# Substitutions in a nanobody facing the strand edge of a biotin/lipoyl-binding protein

The surface covered by the starting nanobody lay on a bacterial biotin/lipoyl-binding protein and consisted of an exposed β-strand, the turn leading into it and a neighbouring loop. Nothing here was measured, and all structures and outcomes came from computational prediction.

Target sequence: MHDIKIPKMGQSTVEVDLAKWLVKAGDRVEKGTVLAEVESEKVTLEIESDVAGVVDALLVGENEATEVGVVICRIQPD

Starting nanobody: QVQLQESGGGLVQAGESLRLSCAASGGTSSIDVMGWFRQAPGKEREFVASIAVGGGWTYAMDFVKGRFTISRDNSKNTLYLQMNSLKPEDTAVYYCAARREDTAGDDEEEYDYWGQGTQVTVSS

Folding the sequences together gives this model.
């Protein structure tokens, strides 16, 4: 099982919003597939899969505040 | 020494597209993030977008969302900016920048290496 986390974002950003999921549990993904859009003030972070596999779980809801370093998605790798 | 060289700028009409390239050379194995900044005449340089060299994320200002796409070809150490639906307010010198820390940052002071810039001019 492979964890997808929110990366570090600038000097003092610790809380962000998961704005949109572009995948759902059961979807097949490849390296580079955009999984989610995460927003902070004037910028958008696109989180991508770094493995090929199948989405196992989405752990944070749309429009839910979350934090840097939190696991937001798990992927069953090929 | 890391060197960054931009190309692909030019004069285009509003609504058209351009693709900017930035070739990285030298000690590039230490580079974790690459990005684009731009500076319009009389204005401060501003962040446009950045990408993790190792993959996993891209980070962009909301004002370019849906119009600009950042990407990278790891085999060529080349960063790209695909600019669609260009507007006159996109007129600027576009700079490639690189950083030795894996952080999605939009502050130019955190970037270690800079290219010389390529001019993009969008006429109405």

Residues are numbered sequentially along each chain, without an antibody numbering scheme. The binder's CDR2 and adjoining framework ran alongside target residues Lys42 to Glu48, pairing backbone to backbone, while CDR3 met the target loop at Lys8 to Gly10. Each variant was built from and compared with the best design so far, called the parent.

## 1. Gly56 to Lys, Thr58 to Lys and Ala104 to Tyr

These substitutions left the binder's predicted hold far looser than the parent's. In the parent, Gly56 and Thr58 of CDR2 made backbone hydrogen bonds with target Glu48 and Glu46 respectively, and Ala104 of CDR3 did so with target Lys8 and Gly10. Lysines might seem to suit those glutamates, but the variant could not be placed reliably.

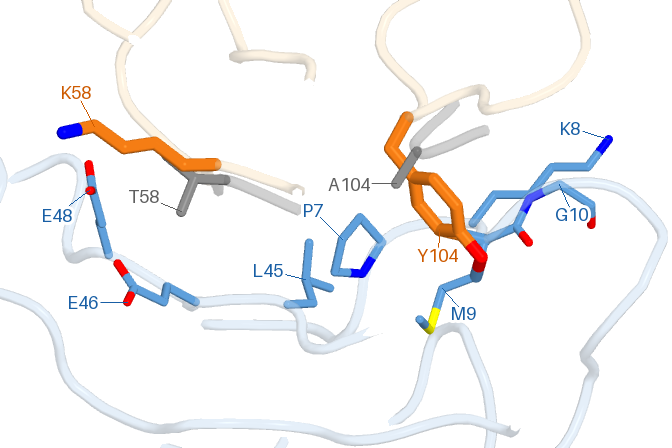
Binder Ala104 to Tyr and Thr58 to Lys near target Met9 and Glu46, with old side chains gray, new ones orange and target residues blue. In every panel, a dashed line is a polar contact in that particular model; the text goes by what most predictions agree on, which may be fewer bonds.

## 2. Gly56 to Asn and Ala104 to Ser

The predicted effect on target engagement was a large reduction. Even these modest side chains, at two backbone-bonding positions, left the binding mode uncertain. Either could have been responsible.

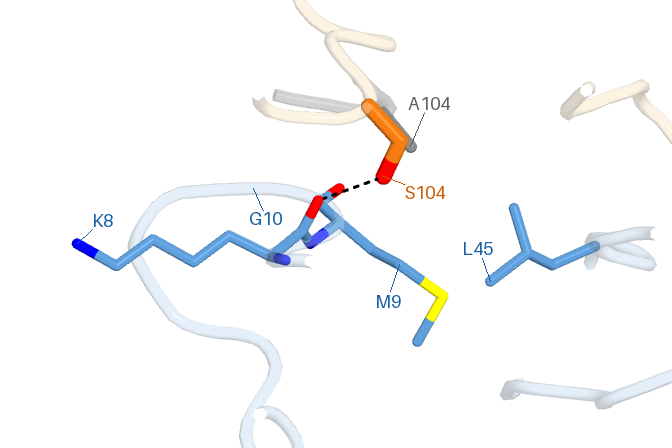
Binder Ala104 to Ser beside target Lys8, Met9 and Gly10.

## 3. Thr58 to Phe, Tyr59 to Asn and Ala104 to Tyr

Against the parent, this variant was predicted to be weaker. Phe58 kept the backbone bond to target Glu46 and lay against Val34 and Glu48, but lacked threonine's additional hydrogen bond. Asn59 still touched target Val43 and Leu45, while Tyr104 kept its backbone bonds and reached Val43. Binder Thr103 lost contact with target Met9. The new contacts evidently did not offset the losses.

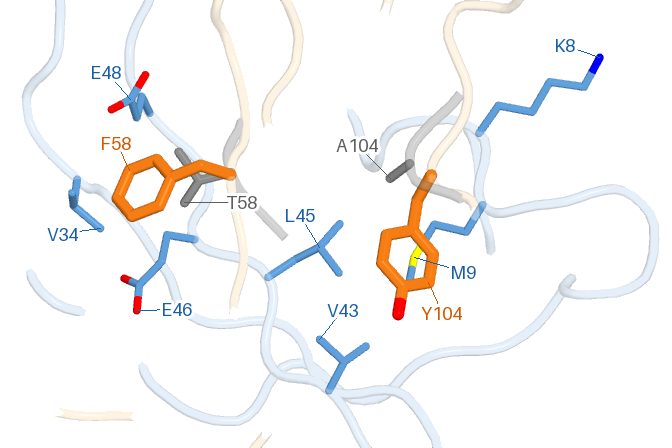
Binder Ala104 to Tyr and Thr58 to Phe among target Met9, Val34, Val43 and Glu46.

## 4. Trp57 to Phe

Predicted binding fell sharply. Trp57 in CDR2 had rested against target Pro7 and Leu45, and with Phe no dependable arrangement emerged. The larger indole ring was probably needed to bridge the target's loop and strand.

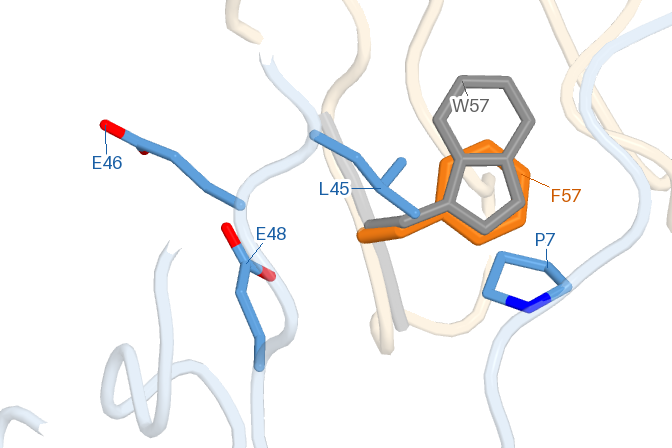
Binder Trp57 to Phe beside target Pro7 and Leu45.

## 5. Thr58 to Glu and Gly105 to Phe

This pair greatly loosened the modelled hold, leaving no trustworthy placement. Glu58 would bring negative charge toward target Glu46 and Glu48, and Phe105 would add bulk where CDR3 had only grazed target Gly10. Both were plausible causes.

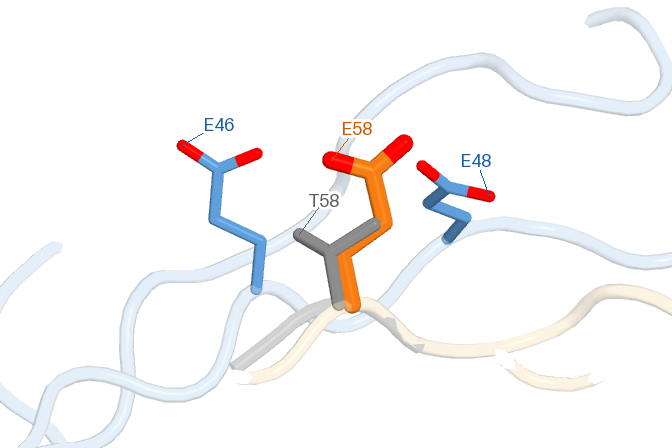
Binder Thr58 to Glu near target Glu46 and Glu48.

## 6. Thr58 to Asp, Ala104 to Leu and Glu110 to Gln

Computed engagement was greatly reduced, and the complex was poorly defined. Asp58 again offered an acid to an acidic patch, while Leu104 enlarged a residue lying against target Met9. Glu110 in CDR3 had made no steady contact. Their separate effects remained unknown.

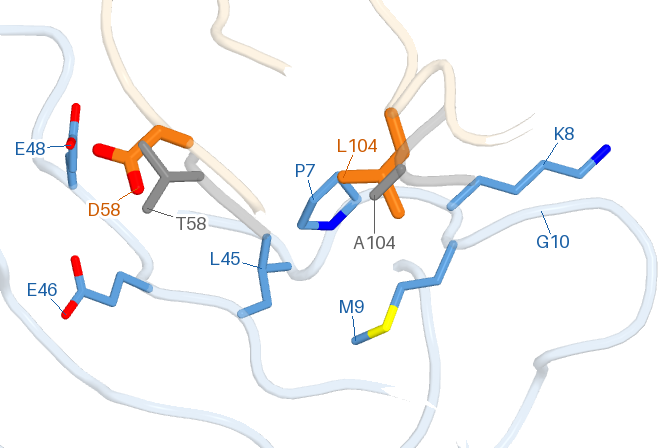
Binder Ala104 to Leu and Thr58 to Asp near target Met9 and Glu46.

## 7. Ser29 to Phe and Asp102 to Asn

This variant was predicted to be stronger and became the parent. Position 29 in CDR1 had no lasting target contact before or after, and position 102 in CDR3 only brushed target Lys8 as either residue. These contacts did not explain the gain.

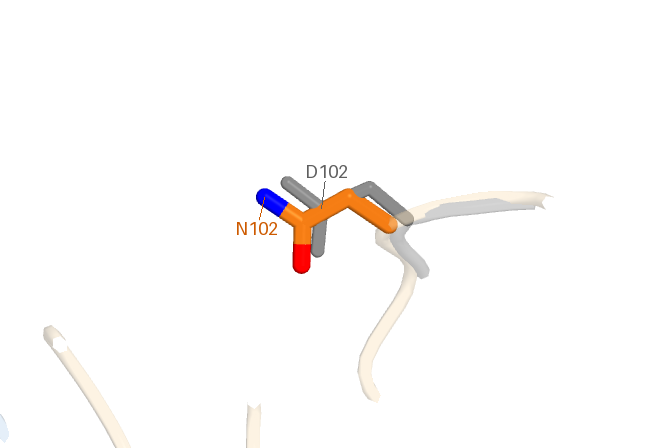
Binder Asp102 to Asn, with no target residue close enough to be drawn.

## 8. Gly56 to Val

The prediction was a steep drop in binding. Val56 kept the backbone bond to target Glu48 and added contact with Asp50. Glycine may permit a backbone shape or close approach that side chains hinder, which would also fit the earlier Lys and Asn variants.

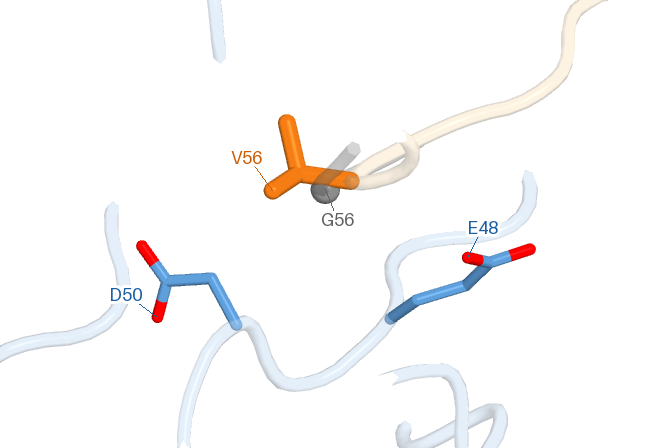
Binder Gly56 to Val beside target Glu48 and Asp50.

## 9. Val33 to Thr

The predicted hold stayed about as it was, and the parent was retained. Neither side chain at this CDR1 position touched the target consistently. Elsewhere, binder Lys65 gained a salt bridge with target Glu39, to no evident benefit.

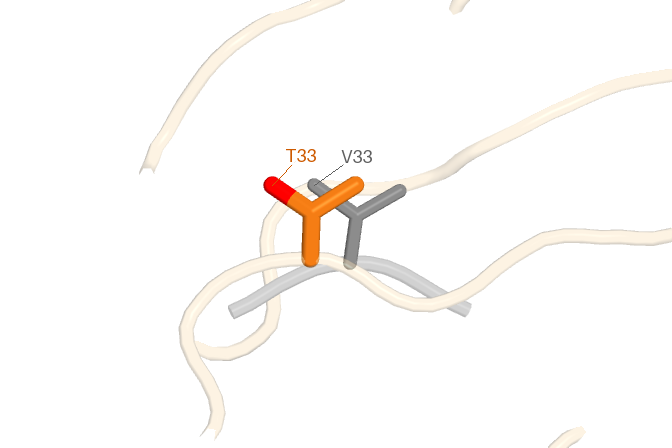
Binder Val33 to Thr, with no target residue near enough to appear.

## 10. Gly56 to Ala and Ala104 to Tyr

Modelled engagement was far below the parent's. Both positions had made backbone bonds, with target Glu48 and Lys8 respectively, and the variant found no convincing fit. Tyr104 had been accommodated in variant 3, so suspicion fell on losing the glycine, though this pair could not prove it.

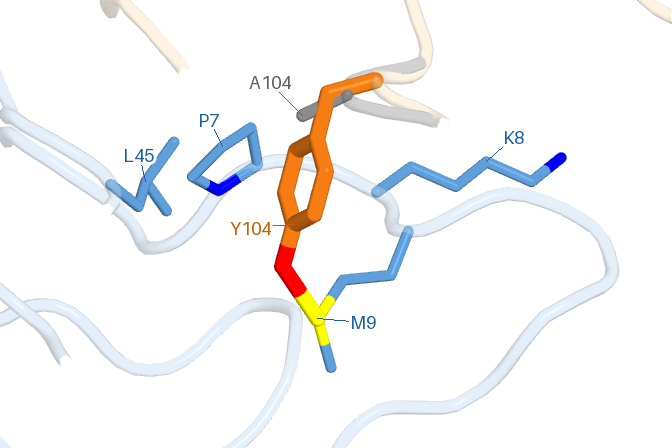
Binder Ala104 to Tyr near target Pro7, Lys8, Met9 and Leu45.

## 11. Trp57 to Leu, Ala104 to Met and Glu110 to Ser

Relative to the parent, this variant was computed to be much weaker, with an uncertain position on the target. Leu57 offered less surface to target Pro7 and Leu45, echoing the Phe result. However, the changes at Ala104, bonded to target Lys8, and Glu110, just touching target Gln11, may have contributed.

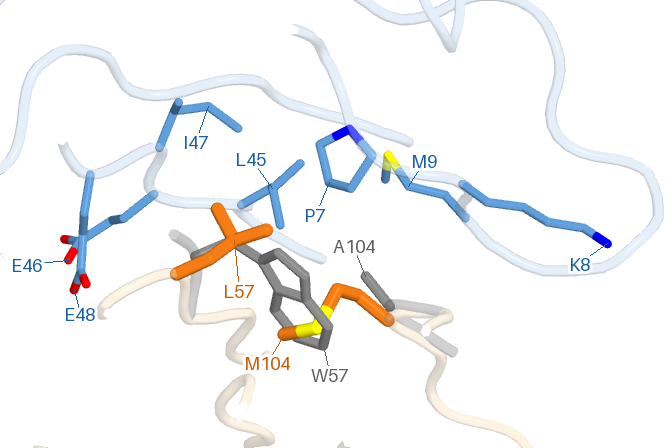
Binder Trp57 to Leu and Ala104 to Met, laid onto the parent's pose near target Pro7, Met9 and Leu45.

## 12. Thr58 to Ser, Ala104 to Ser and Gly105 to Lys

Expected binding went down markedly, and no reliable complex formed in the model. Ser58 kept a hydroxyl for target Glu46 but gave up threonine's β-branching, which favors strand conformations. The two CDR3 substitutions, beside target Lys8 and Gly10, prevented any firm attribution.

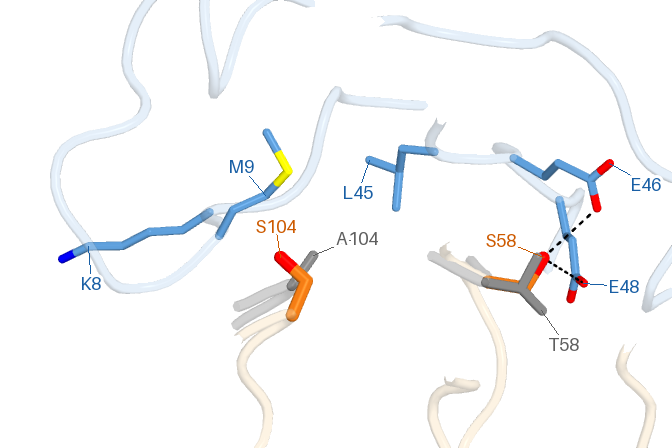
Binder Thr58 to Ser and Ala104 to Ser near target Glu46, Lys8 and Met9.

## 13. Thr58 to Tyr

This substitution left the predicted hold far looser. Tyr58 preserved both hydrogen-bonding interactions with target Glu46 and added ring contacts with Glu46 and Glu48, so lost bonds were not the explanation. A large ring may have fitted this strand position less well than a compact, branched side chain.

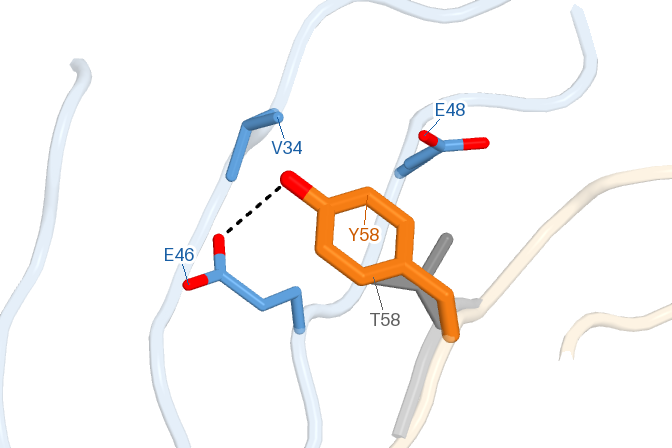
Binder Thr58 to Tyr beside target Val34, Glu46 and Glu48.

## 14. Gly105 to Thr

Predicted engagement improved, and this variant became the parent. Like the glycine, Thr105 only skimmed target Gly10. Threonine may have stiffened CDR3 in a useful shape, but the contacts offered no explanation.

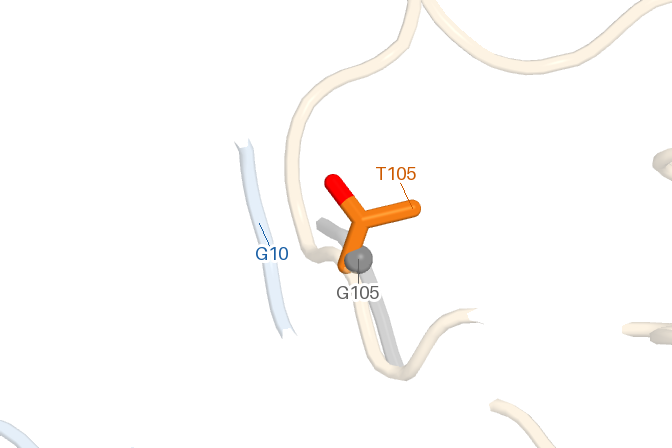
Binder Gly105 to Thr near target Gly10.

## 15. Tyr59 to Glu

Compared with the parent, modelled binding was weaker. Tyr59 in CDR2 had covered target Met9, Val43 and Leu45, whereas Glu59 reached only the last two. A charged side chain probably suited this hydrophobic patch less than a ring, consistent with the Asn59 variant.

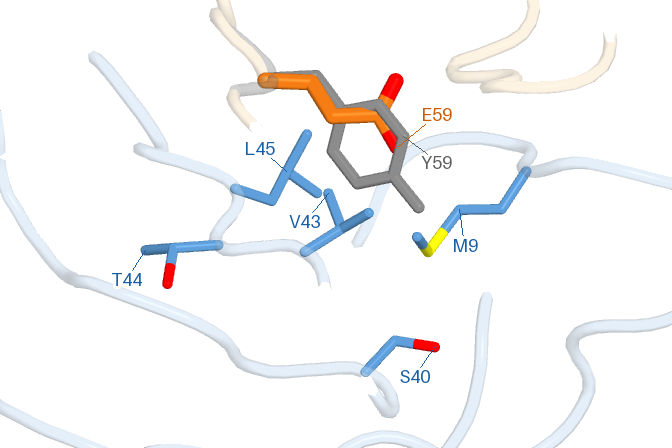
Binder Tyr59 to Glu among target Met9, Val43 and Leu45.

## 16. Ala104 to Arg, Thr105 to Gln and Glu110 to Ser

The prediction here was a large fall in binding, with no well-defined placement. Ala104 had bonded to the backbone of target Lys8 and Gly10, while Thr105 and Glu110 lightly touched the same loop. Arginine near Lys8 may have been unfavorable, but the variant also removed the helpful Thr105.

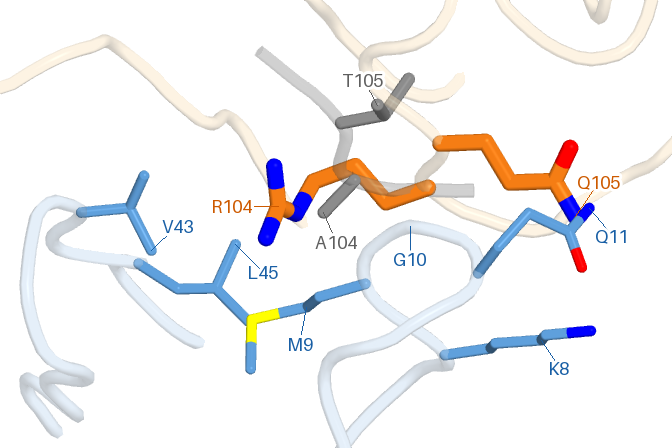
Binder Ala104 to Arg and Thr105 to Gln beside target Lys8 to Gln11.

## 17. Val33 to Thr, Thr58 to Ile and Asp106 to Ser

These substitutions tightened the predicted hold and were kept. Ile58 retained the backbone bond to target Glu46 without threonine's extra hydrogen bond, suggesting that β-branching mattered more than the hydroxyl. Thr33 stayed away from the target, and Ser106 in CDR3 lost the aspartate's faint contact with target Val43. Thr33 had been neutral alone in an earlier parent, but no single substitution could be credited.

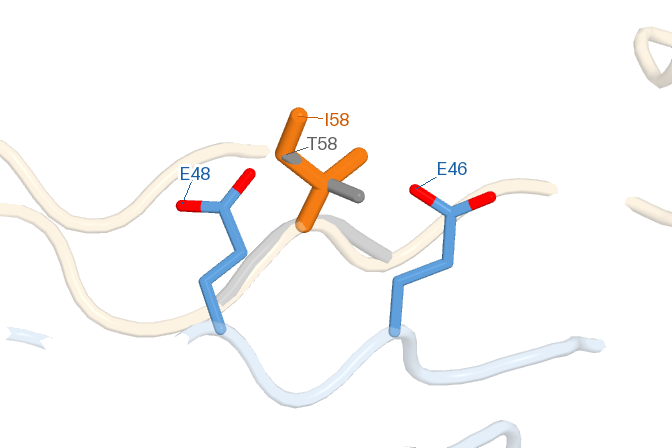
Binder Thr58 to Ile beside target Glu46 and Glu48.

## What the target wanted from a binder

Variant 17 was the best design overall, predicted to bind far better than the start through a confidently modelled interface. It carried Ser29 to Phe, Val33 to Thr, Thr58 to Ile, Asp102 to Asn, Gly105 to Thr and Asp106 to Ser.

Final nanobody: QVQLQESGGGLVQAGESLRLSCAASGGTFSIDTMGWFRQAPGKEREFVASIAVGGGWIYAMDFVKGRFTISRDNSKNTLYLQMNSLKPEDTAVYYCAARRENTATSDEEEYDYWGQGTQVTVSS

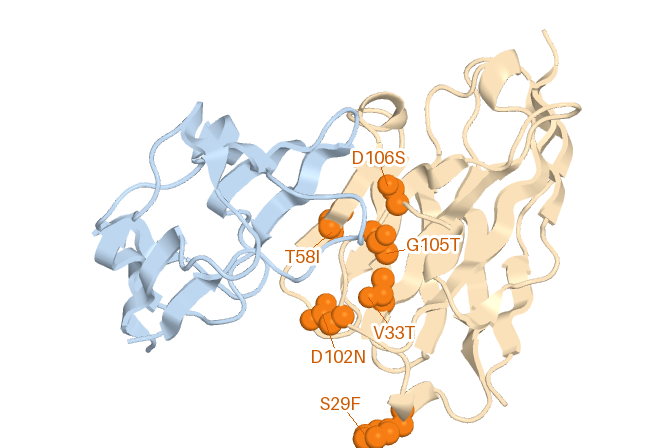
The final complex, with the target pale blue, the binder pale orange and side chains that differ from the start as orange spheres.

The predictions favored an intact ladder of backbone bonds, from binder Gly56, Ile58, Ala60 and Asp62 to target Glu48, Glu46, Thr44 and Lys42 respectively. Position 56 did best as glycine and position 58 as a β-branched residue. Binder Trp57 and Tyr59 supplied large aromatic surfaces for the patch formed by target Pro7, Met9, Val43 and Leu45. Binder Lys65, never varied, formed a salt bridge with target Glu37.

In CDR3, the favored arrangement had Thr103 against target Lys8 and Met9, Ala104 bonded to the loop backbone, and threonine at 105. Binder Asp107 and Glu110 added hydrogen bonds to target Ser12 and Gln11. Every variant replacing Ala104 fared worse, although none changed it alone.

The predictions argued against any side chain at 56, smaller residues at 57, aromatic or, less certainly, charged residues at 58, and replacing the ring at 59 with a polar group. They favored preserving this core and varying its margins, where most retained substitutions lay.